The surface covered by this nanobody combines a helical face rich in charged and polar side chains, a loop carrying two prolines, and a strand whose backbone is open to hydrogen bonding. It belongs to immunity protein 7 of a polymorphic toxin system from Actinomycetes.

Target sequence: MGMYASIRGWLEIDFAQRADAERIIEQNRHELYSGGWAFPSRPFNWSLYLFYGGDIRRGELPWLREQVEQLAGMPPVDEDDDWPSGLFVVTAEDQDGARMWQVRQATVTELPAPGLSWLDE

Starting nanobody: QVQLQESGGGLVQPGGSLRLSCAASGFNFEFYAMSWVRQAPEKGLEWVSTIGFNGKGSYYKDSVKGRFTVSRDNAKNTLYLQMNSLKPEDAAQYYCARLLFMTDGEIDEEELLRGQGTQVTVSS

The two are predicted to dock like this:
């Protein structure tokens, strides 16, 4: 049962949402897999990106997904309607094709990711 | 251990109003967006509205926009839905939900954390 999934993804968030994002990640801390979260060391321009990258045991996908759902729920800071938005590509060798978690409008939607199965190679 | 309990449903005439409540326990309510979903007889679950975790930012299905208002009180771990100008098509079992997750564009009932629901009936 050593099955693994690979996660390659990001969220675009507002700079004012950074503290809430950090609280969510810390509250769900996993000794190993929380290390897959990363902010740029020197963010620039108008968007802050929060990245996730790593190979995690498939049994831990719900742990990551729940964090993504919490992050998706960070409301706009002002009238700009800047809900977090992003995309996480999920692959695994015995999975039937690549999948993605699309983050929009406070919702995480799992969809097929056609044309991305080469990421398993 | 996670519990969601809806209340406030009832029978109203078209044009009437109801306020639904949802008491939450067993999780850190303030860190989750919360949603209302509904189900009419012999139909699938339908998303109604979502509110961000600090009470700012709300989003509605087009058919209820302007008539429904979602709100929350994080100190009381409670989600609300104020429903005004109710129509017969609004009649349904209403559920509050945590972790709205969709698979292939549809609400996945097995992934949805919700309560038992509260019935809203609109009859002329």

All structures and outcomes here are computed predictions about the interface, not measurements. Residues are numbered sequentially along each chain, without antibody conventions. Each step mutates the template, meaning the best binder so far.

## Step 1: Position 102

In the model, Met102→Tyr makes the binder less sticky toward the target. This CDR3 methionine lies against target Thr107 and Thr109, while its backbone hydrogen-bonds to those of Val108 and Glu110. The variant cannot be placed reliably, but a rigid ring may fit poorly beside the paired backbones.

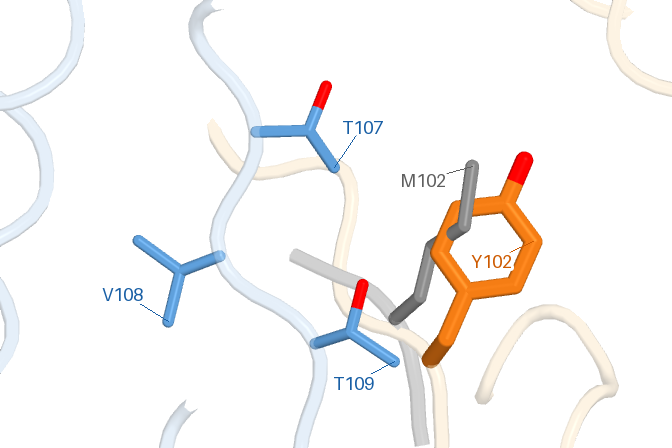
Met102→Tyr, with the old side chain gray, the new one orange, and target Thr107, Val108 and Thr109 blue. Here and below, any dashes link polar atoms that lie close in one sampled model; some don't hold up in repeat predictions, and the text doesn't count them.

## Step 2: Positions 32 and 103

The predicted effect of Tyr32→Asn with Thr103→Lys is a reduction in binding. Tyr32, in CDR1, both packs against and hydrogen-bonds to target Gln70, whereas Thr103 in CDR3 only grazes target Arg99 and Glu110. The new contacts are uncertain. Asparagine may fall short of Gln70, though either mutation could be responsible.

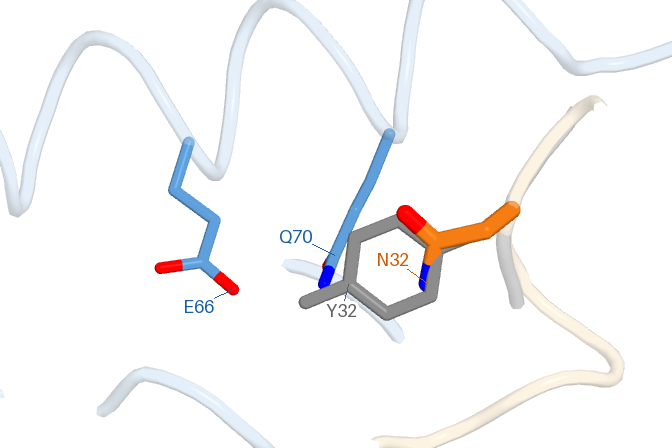
Tyr32→Asn beside target Glu66 and Gln70.

## Step 3: Position 101

Phe101→Asp is expected to make the binder less potent than the template. The CDR3 phenylalanine rests on target Arg65, Val108 and Glu110. No dependable pose emerges for aspartate, which plausibly sacrifices nonpolar contact while bringing a negative charge near Glu110.

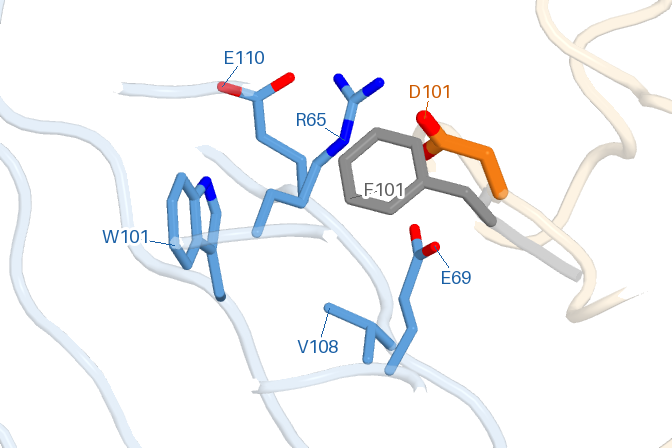
Phe101→Asp, laid onto the template's pose, among target Arg65, Glu69, Val108 and Glu110.

## Step 4: Positions 101 and 103

When Phe101→Tyr and Thr103→Tyr are applied, computed binding stays about flat. Tyr101 keeps the old ring's contacts and adds a hydrogen bond to target Glu110, while Tyr103 turns a glancing touch on target Arg99 and Glu110 into packing. Elsewhere, binder Glu30 loses its salt bridge to target Arg23, perhaps offsetting these gains. The template is unchanged.

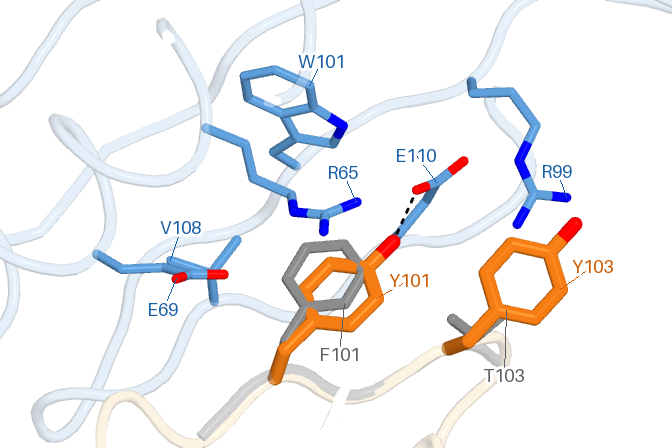
Phe101→Tyr and Thr103→Tyr with target Arg65, Arg99, Val108 and Glu110.

## Step 5: Position 56

Next to the template, the Lys56→Glu variant is predicted to bind worse. The CDR2 lysine leans on target Pro75, and the variant's placement is unresolved. Acidic residues follow in the target chain, beginning at Asp78, so charge repulsion is a reasonable suspicion.

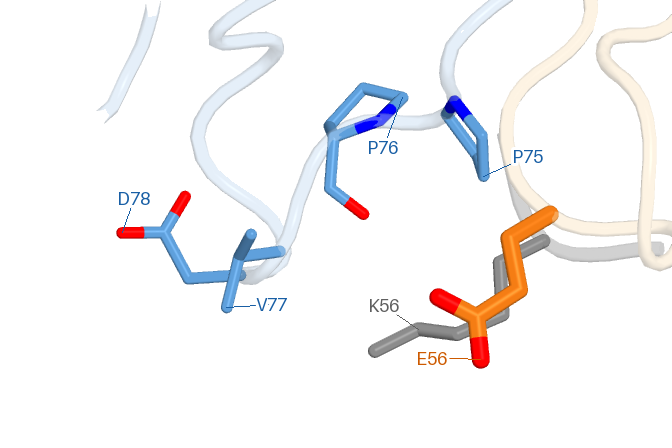
Lys56→Glu near target Pro75, Pro76, Val77 and Asp78.

## Step 6: Positions 52 and 102

In silico, affinity improves with Gly52→Ala and Met102→Leu. In CDR2, alanine's methyl group settles against target Pro75 and Trp83, which glycine scarcely reaches. Leucine preserves methionine's packing and backbone bonds along the target strand, although binder Glu30 loses its salt bridge to target Arg23. A closer fit may explain the gain, but neither mutation is tested alone. Both enter the template.

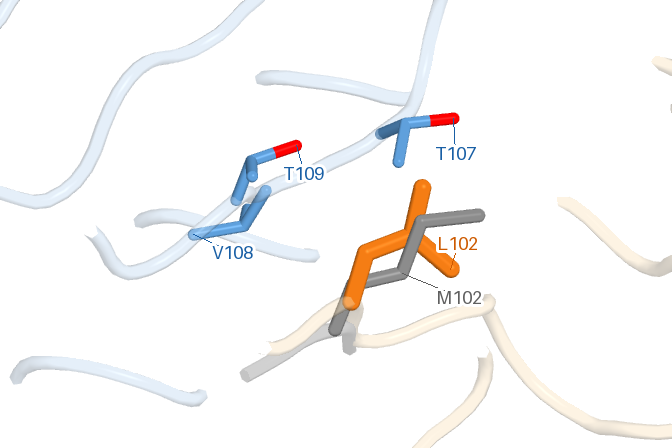
Met102→Leu against target Thr107, Val108 and Thr109.

## Step 7: Positions 53 and 54

As modelled, Phe53→Tyr with Asn54→Val leaves the binder far less sticky. Phe53 nestles among target Asp20, Ile24, Gly73, Met74 and Pro75, and Asn54 also meets Pro75. The variant has no trustworthy pose. The added hydroxyl may lack room, or branched valine may strain the CDR2 turn.

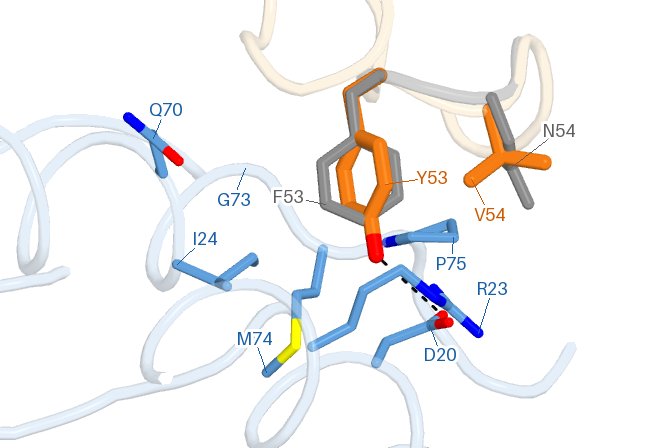
Phe53→Tyr and Asn54→Val near target Asp20, Ile24, Gly73, Met74 and Pro75.

## Step 8: Positions 28 and 54

The computed effect of Asn28→Arg with Asn54→Met is a large reduction in binding. In the template, Asn28 of CDR1 merely brushes target Gln27, while Asn54 lies on Pro75; their replacements cannot be located with confidence. Two steep losses now share the removal of Asn54, which suggests that it matters without proving it.

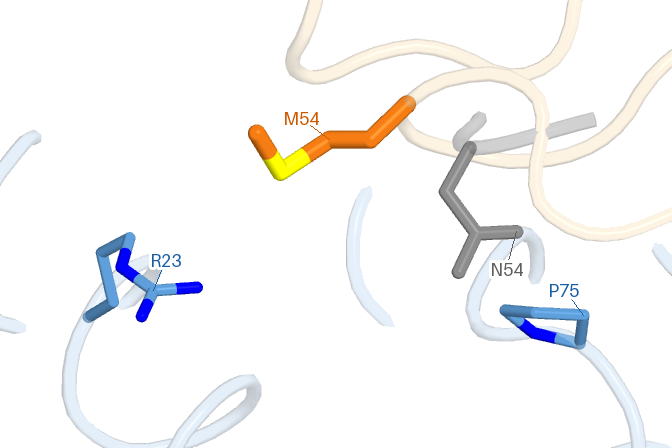
Asn54→Met beside target Arg23 and Pro75.

## Step 9: Positions 57 and 58

Gly57→Thr with Ser58→Arg is predicted to render the binder far less potent. Both original CDR2 residues skim target Trp83, and the glycine also approaches Pro76. Such light contacts do not explain the loss, and the new arrangement is uncertain, but larger side chains may disturb the binder's loop.

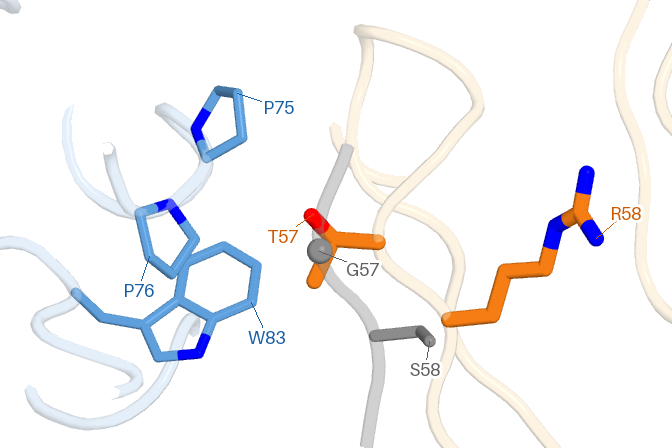
Gly57→Thr and Ser58→Arg near target Pro75, Pro76 and Trp83.

## Step 10: Positions 57 and 111

With Gly57→Tyr and Glu111→Trp applied, expected binding drops sharply. One mutation adds a ring where glycine hardly touches target Pro76 and Trp83. The other removes the CDR3 carboxylate that pairs with target Arg65. Without a reliable pose, crowding and the lost salt bridge both remain possible causes.

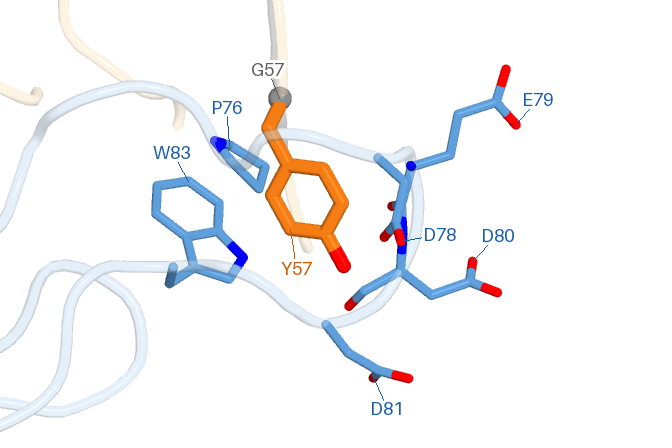
Gly57→Tyr, laid onto the template's pose, near target Pro76, Asp78, Asp81 and Trp83.

## Step 11: Positions 53 and 101

Compared with the template, the variant carrying Phe53→Ser and Phe101→Leu is predicted to bind better. Ser53 gives up the ring's broad packing, but keeps the backbone hydrogen bond to target Gly73 and adds another to that backbone through its hydroxyl. Leu101 packs against target Glu69 instead of Arg65, Val108 and Glu110.

Binder Ala33, Leu99 and Leu100 gain contacts with target Gly73, Val108 and Thr107 respectively, while binder Arg98 loses a salt bridge to target Glu66. The smaller side chains may together let the surfaces settle closer. Both are carried forward.

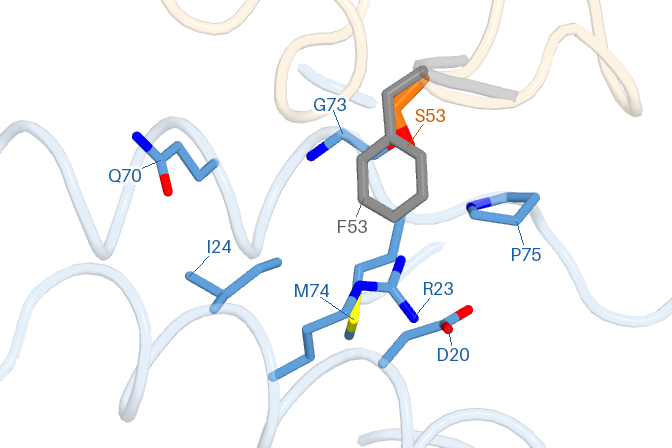
Phe53→Ser among target Asp20, Ile24, Gly73, Met74 and Pro75.

## Step 12: Position 57

In the model, Gly57→Leu makes the binder much less sticky. Leucine packs against target Pro76 and Trp83, which glycine only skirts. Binder Arg98 gains a salt bridge to target Glu69, while binder Ala33 loses its contact with target Gly73. These contacts do not account for so large a decline. Glycine may permit a backbone shape that other residues resist, consistent with steps 9 and 10.

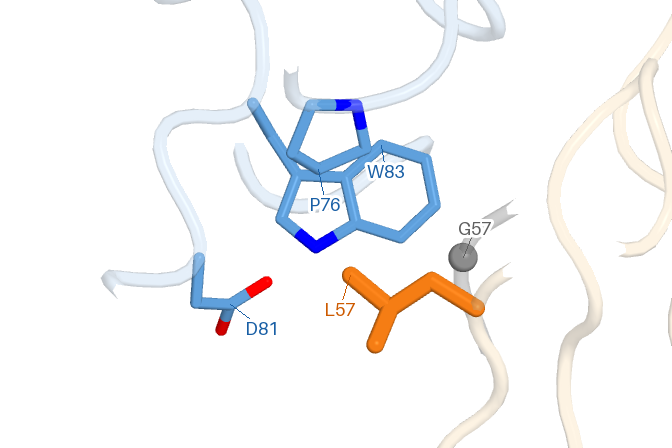
Gly57→Leu beside target Pro76, Asp81 and Trp83.

## Step 13: Position 105

Judged against the template, Gly105→Ser brings a large reduction in predicted binding. This CDR3 glycine has only marginal contact with target Leu111, and the variant's position is unclear. Direct contacts offer no explanation; the loop may need glycine's flexibility.

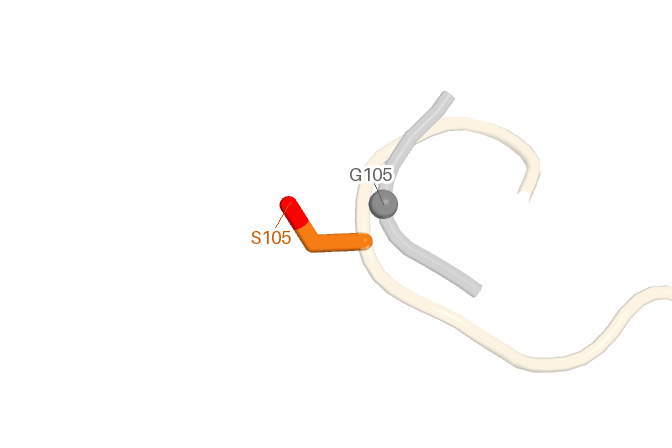
Gly105→Ser, laid onto the template's pose, with no target residue close enough to draw.

## Step 14: Position 99

Leu99→Ser is expected to render the binder more potent. The CDR3 leucine packs against target Glu69, Ala106 and Val108, whereas serine just grazes Glu69. Neighbouring binder Arg98 now forms salt bridges with target Glu66 and Glu69, perhaps because the smaller residue makes room. These apparently outweigh two costs: binder Ala33 leaves target Gly73, and binder Glu111 approaches the like charge of Glu69. Ser99 joins the template.

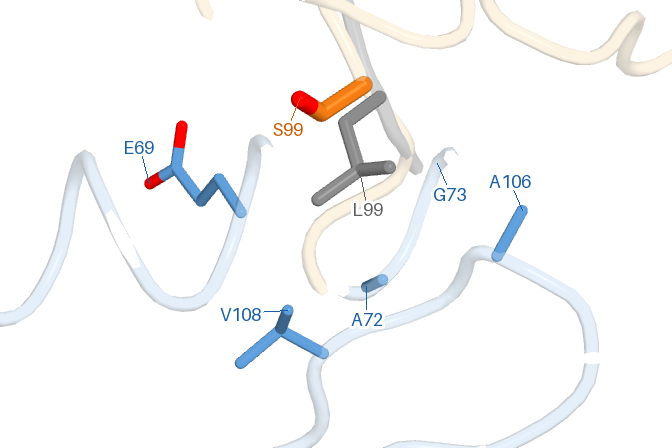
Leu99→Ser near target Glu69, Gly73, Ala106 and Val108.

## Step 15: Position 102

When Leu102→Lys is applied, modelled binding stays roughly level. Lysine retains the packing on target Thr107 and Thr109 and the backbone bonds to Val108 and Glu110. Its flexible hydrocarbon stem probably serves as leucine and methionine do. The template keeps leucine.

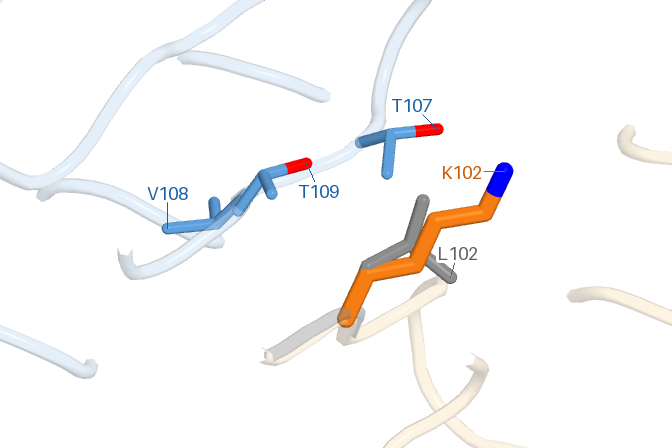
Leu102→Lys against target Thr107, Val108 and Thr109.

## Step 16: Position 100

Beside the template, the Leu100→Pro variant is predicted to bind far worse. Leu100 rests on target Thr107 and shares a backbone hydrogen bond with Val108. No firm pose is available, but proline lacks an amide hydrogen and constrains the chain, so it likely disrupts the pairing between CDR3 and the target strand.

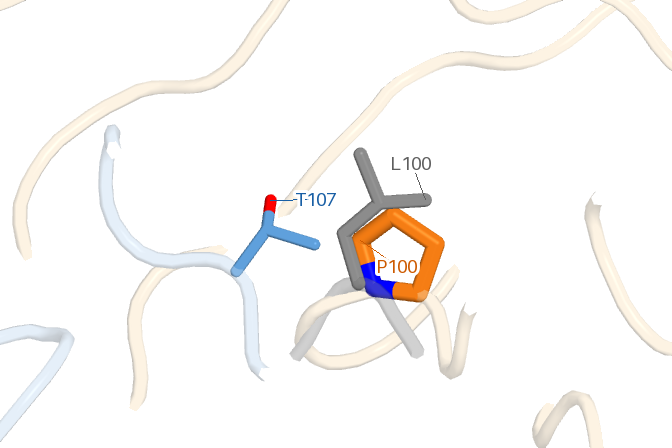
Leu100→Pro beside target Thr107.

## Step 17: Positions 52 and 99

Computed affinity declines steeply with Ala52→Leu and Ser99→Asn. Alanine already meets target Pro75 and Trp83, and serine lightly touches Glu69. Both replacements are larger, so crowding is plausible, although the new contacts are unknown and the two effects cannot be separated.

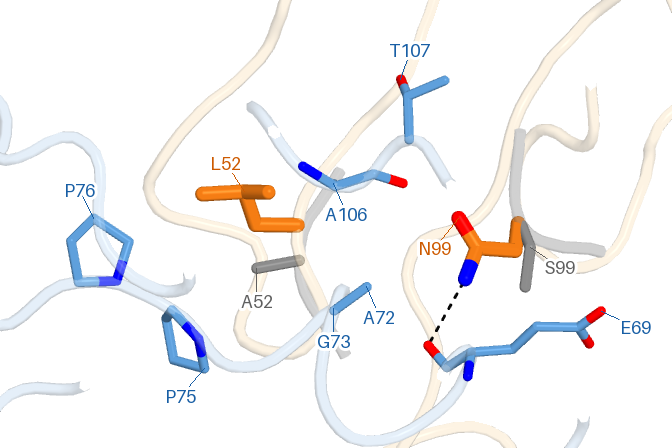
Ala52→Leu and Ser99→Asn near target Glu69, Gly73, Pro75 and Ala106.

## The resulting design

The best design in the series is the template from step 14, which carries Gly52→Ala, Phe53→Ser, Leu99→Ser, Phe101→Leu and Met102→Leu. Its interface is confidently modelled, and it is predicted to bind far better than the starting nanobody.

Final sequence: QVQLQESGGGLVQPGGSLRLSCAASGFNFEFYAMSWVRQAPEKGLEWVSTIASNGKGSYYKDSVKGRFTVSRDNAKNTLYLQMNSLKPEDAAQYYCARSLLLTDGEIDEEELLRGQGTQVTVSS

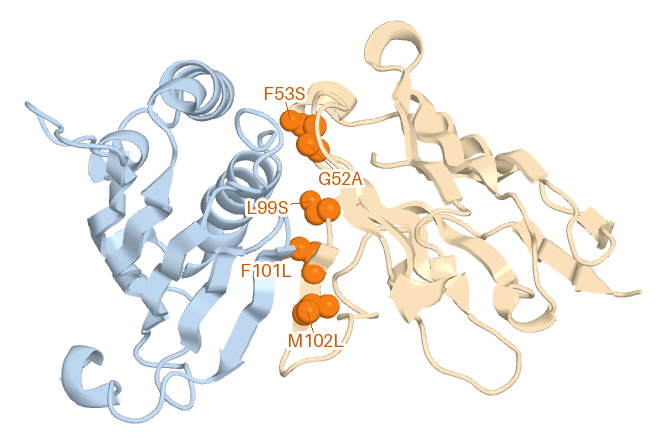
The final complex, with the target pale blue, the binder pale orange and side chains that differ from the start as orange spheres.

## What this target wants

The predictions favor a CDR3 that pairs backbones with target Val108 and Glu110 through binder positions 100, 102 and 104. Leucine suits positions 100 to 102, with lysine comparable at 102. Salt bridges flank this core: binder Arg98 to target Glu66 and Glu69, binder Asp104 to target Arg99, and binder Glu111 to target Arg65. The binder's aromatic Phe31 and Tyr32 cover the helical face around target Gln70, while its Tyr59 meets target Trp83, Gln105 and Thr107.

Small binder residues are favored at several sites: serine at 99 and, on evidence from paired mutations only, alanine at 52 against target Pro75 and Trp83 and serine at 53 bonding to target Gly73.

The predictions argue against replacing binder Gly57 or Gly105, and against proline at 100, tyrosine at 102 and acidic residues at 56 or 101. More tentatively, they favor keeping Asn54. Added packing alone does not ensure better predicted binding here, where backbone fit and well-placed charges appear to matter more than bulk.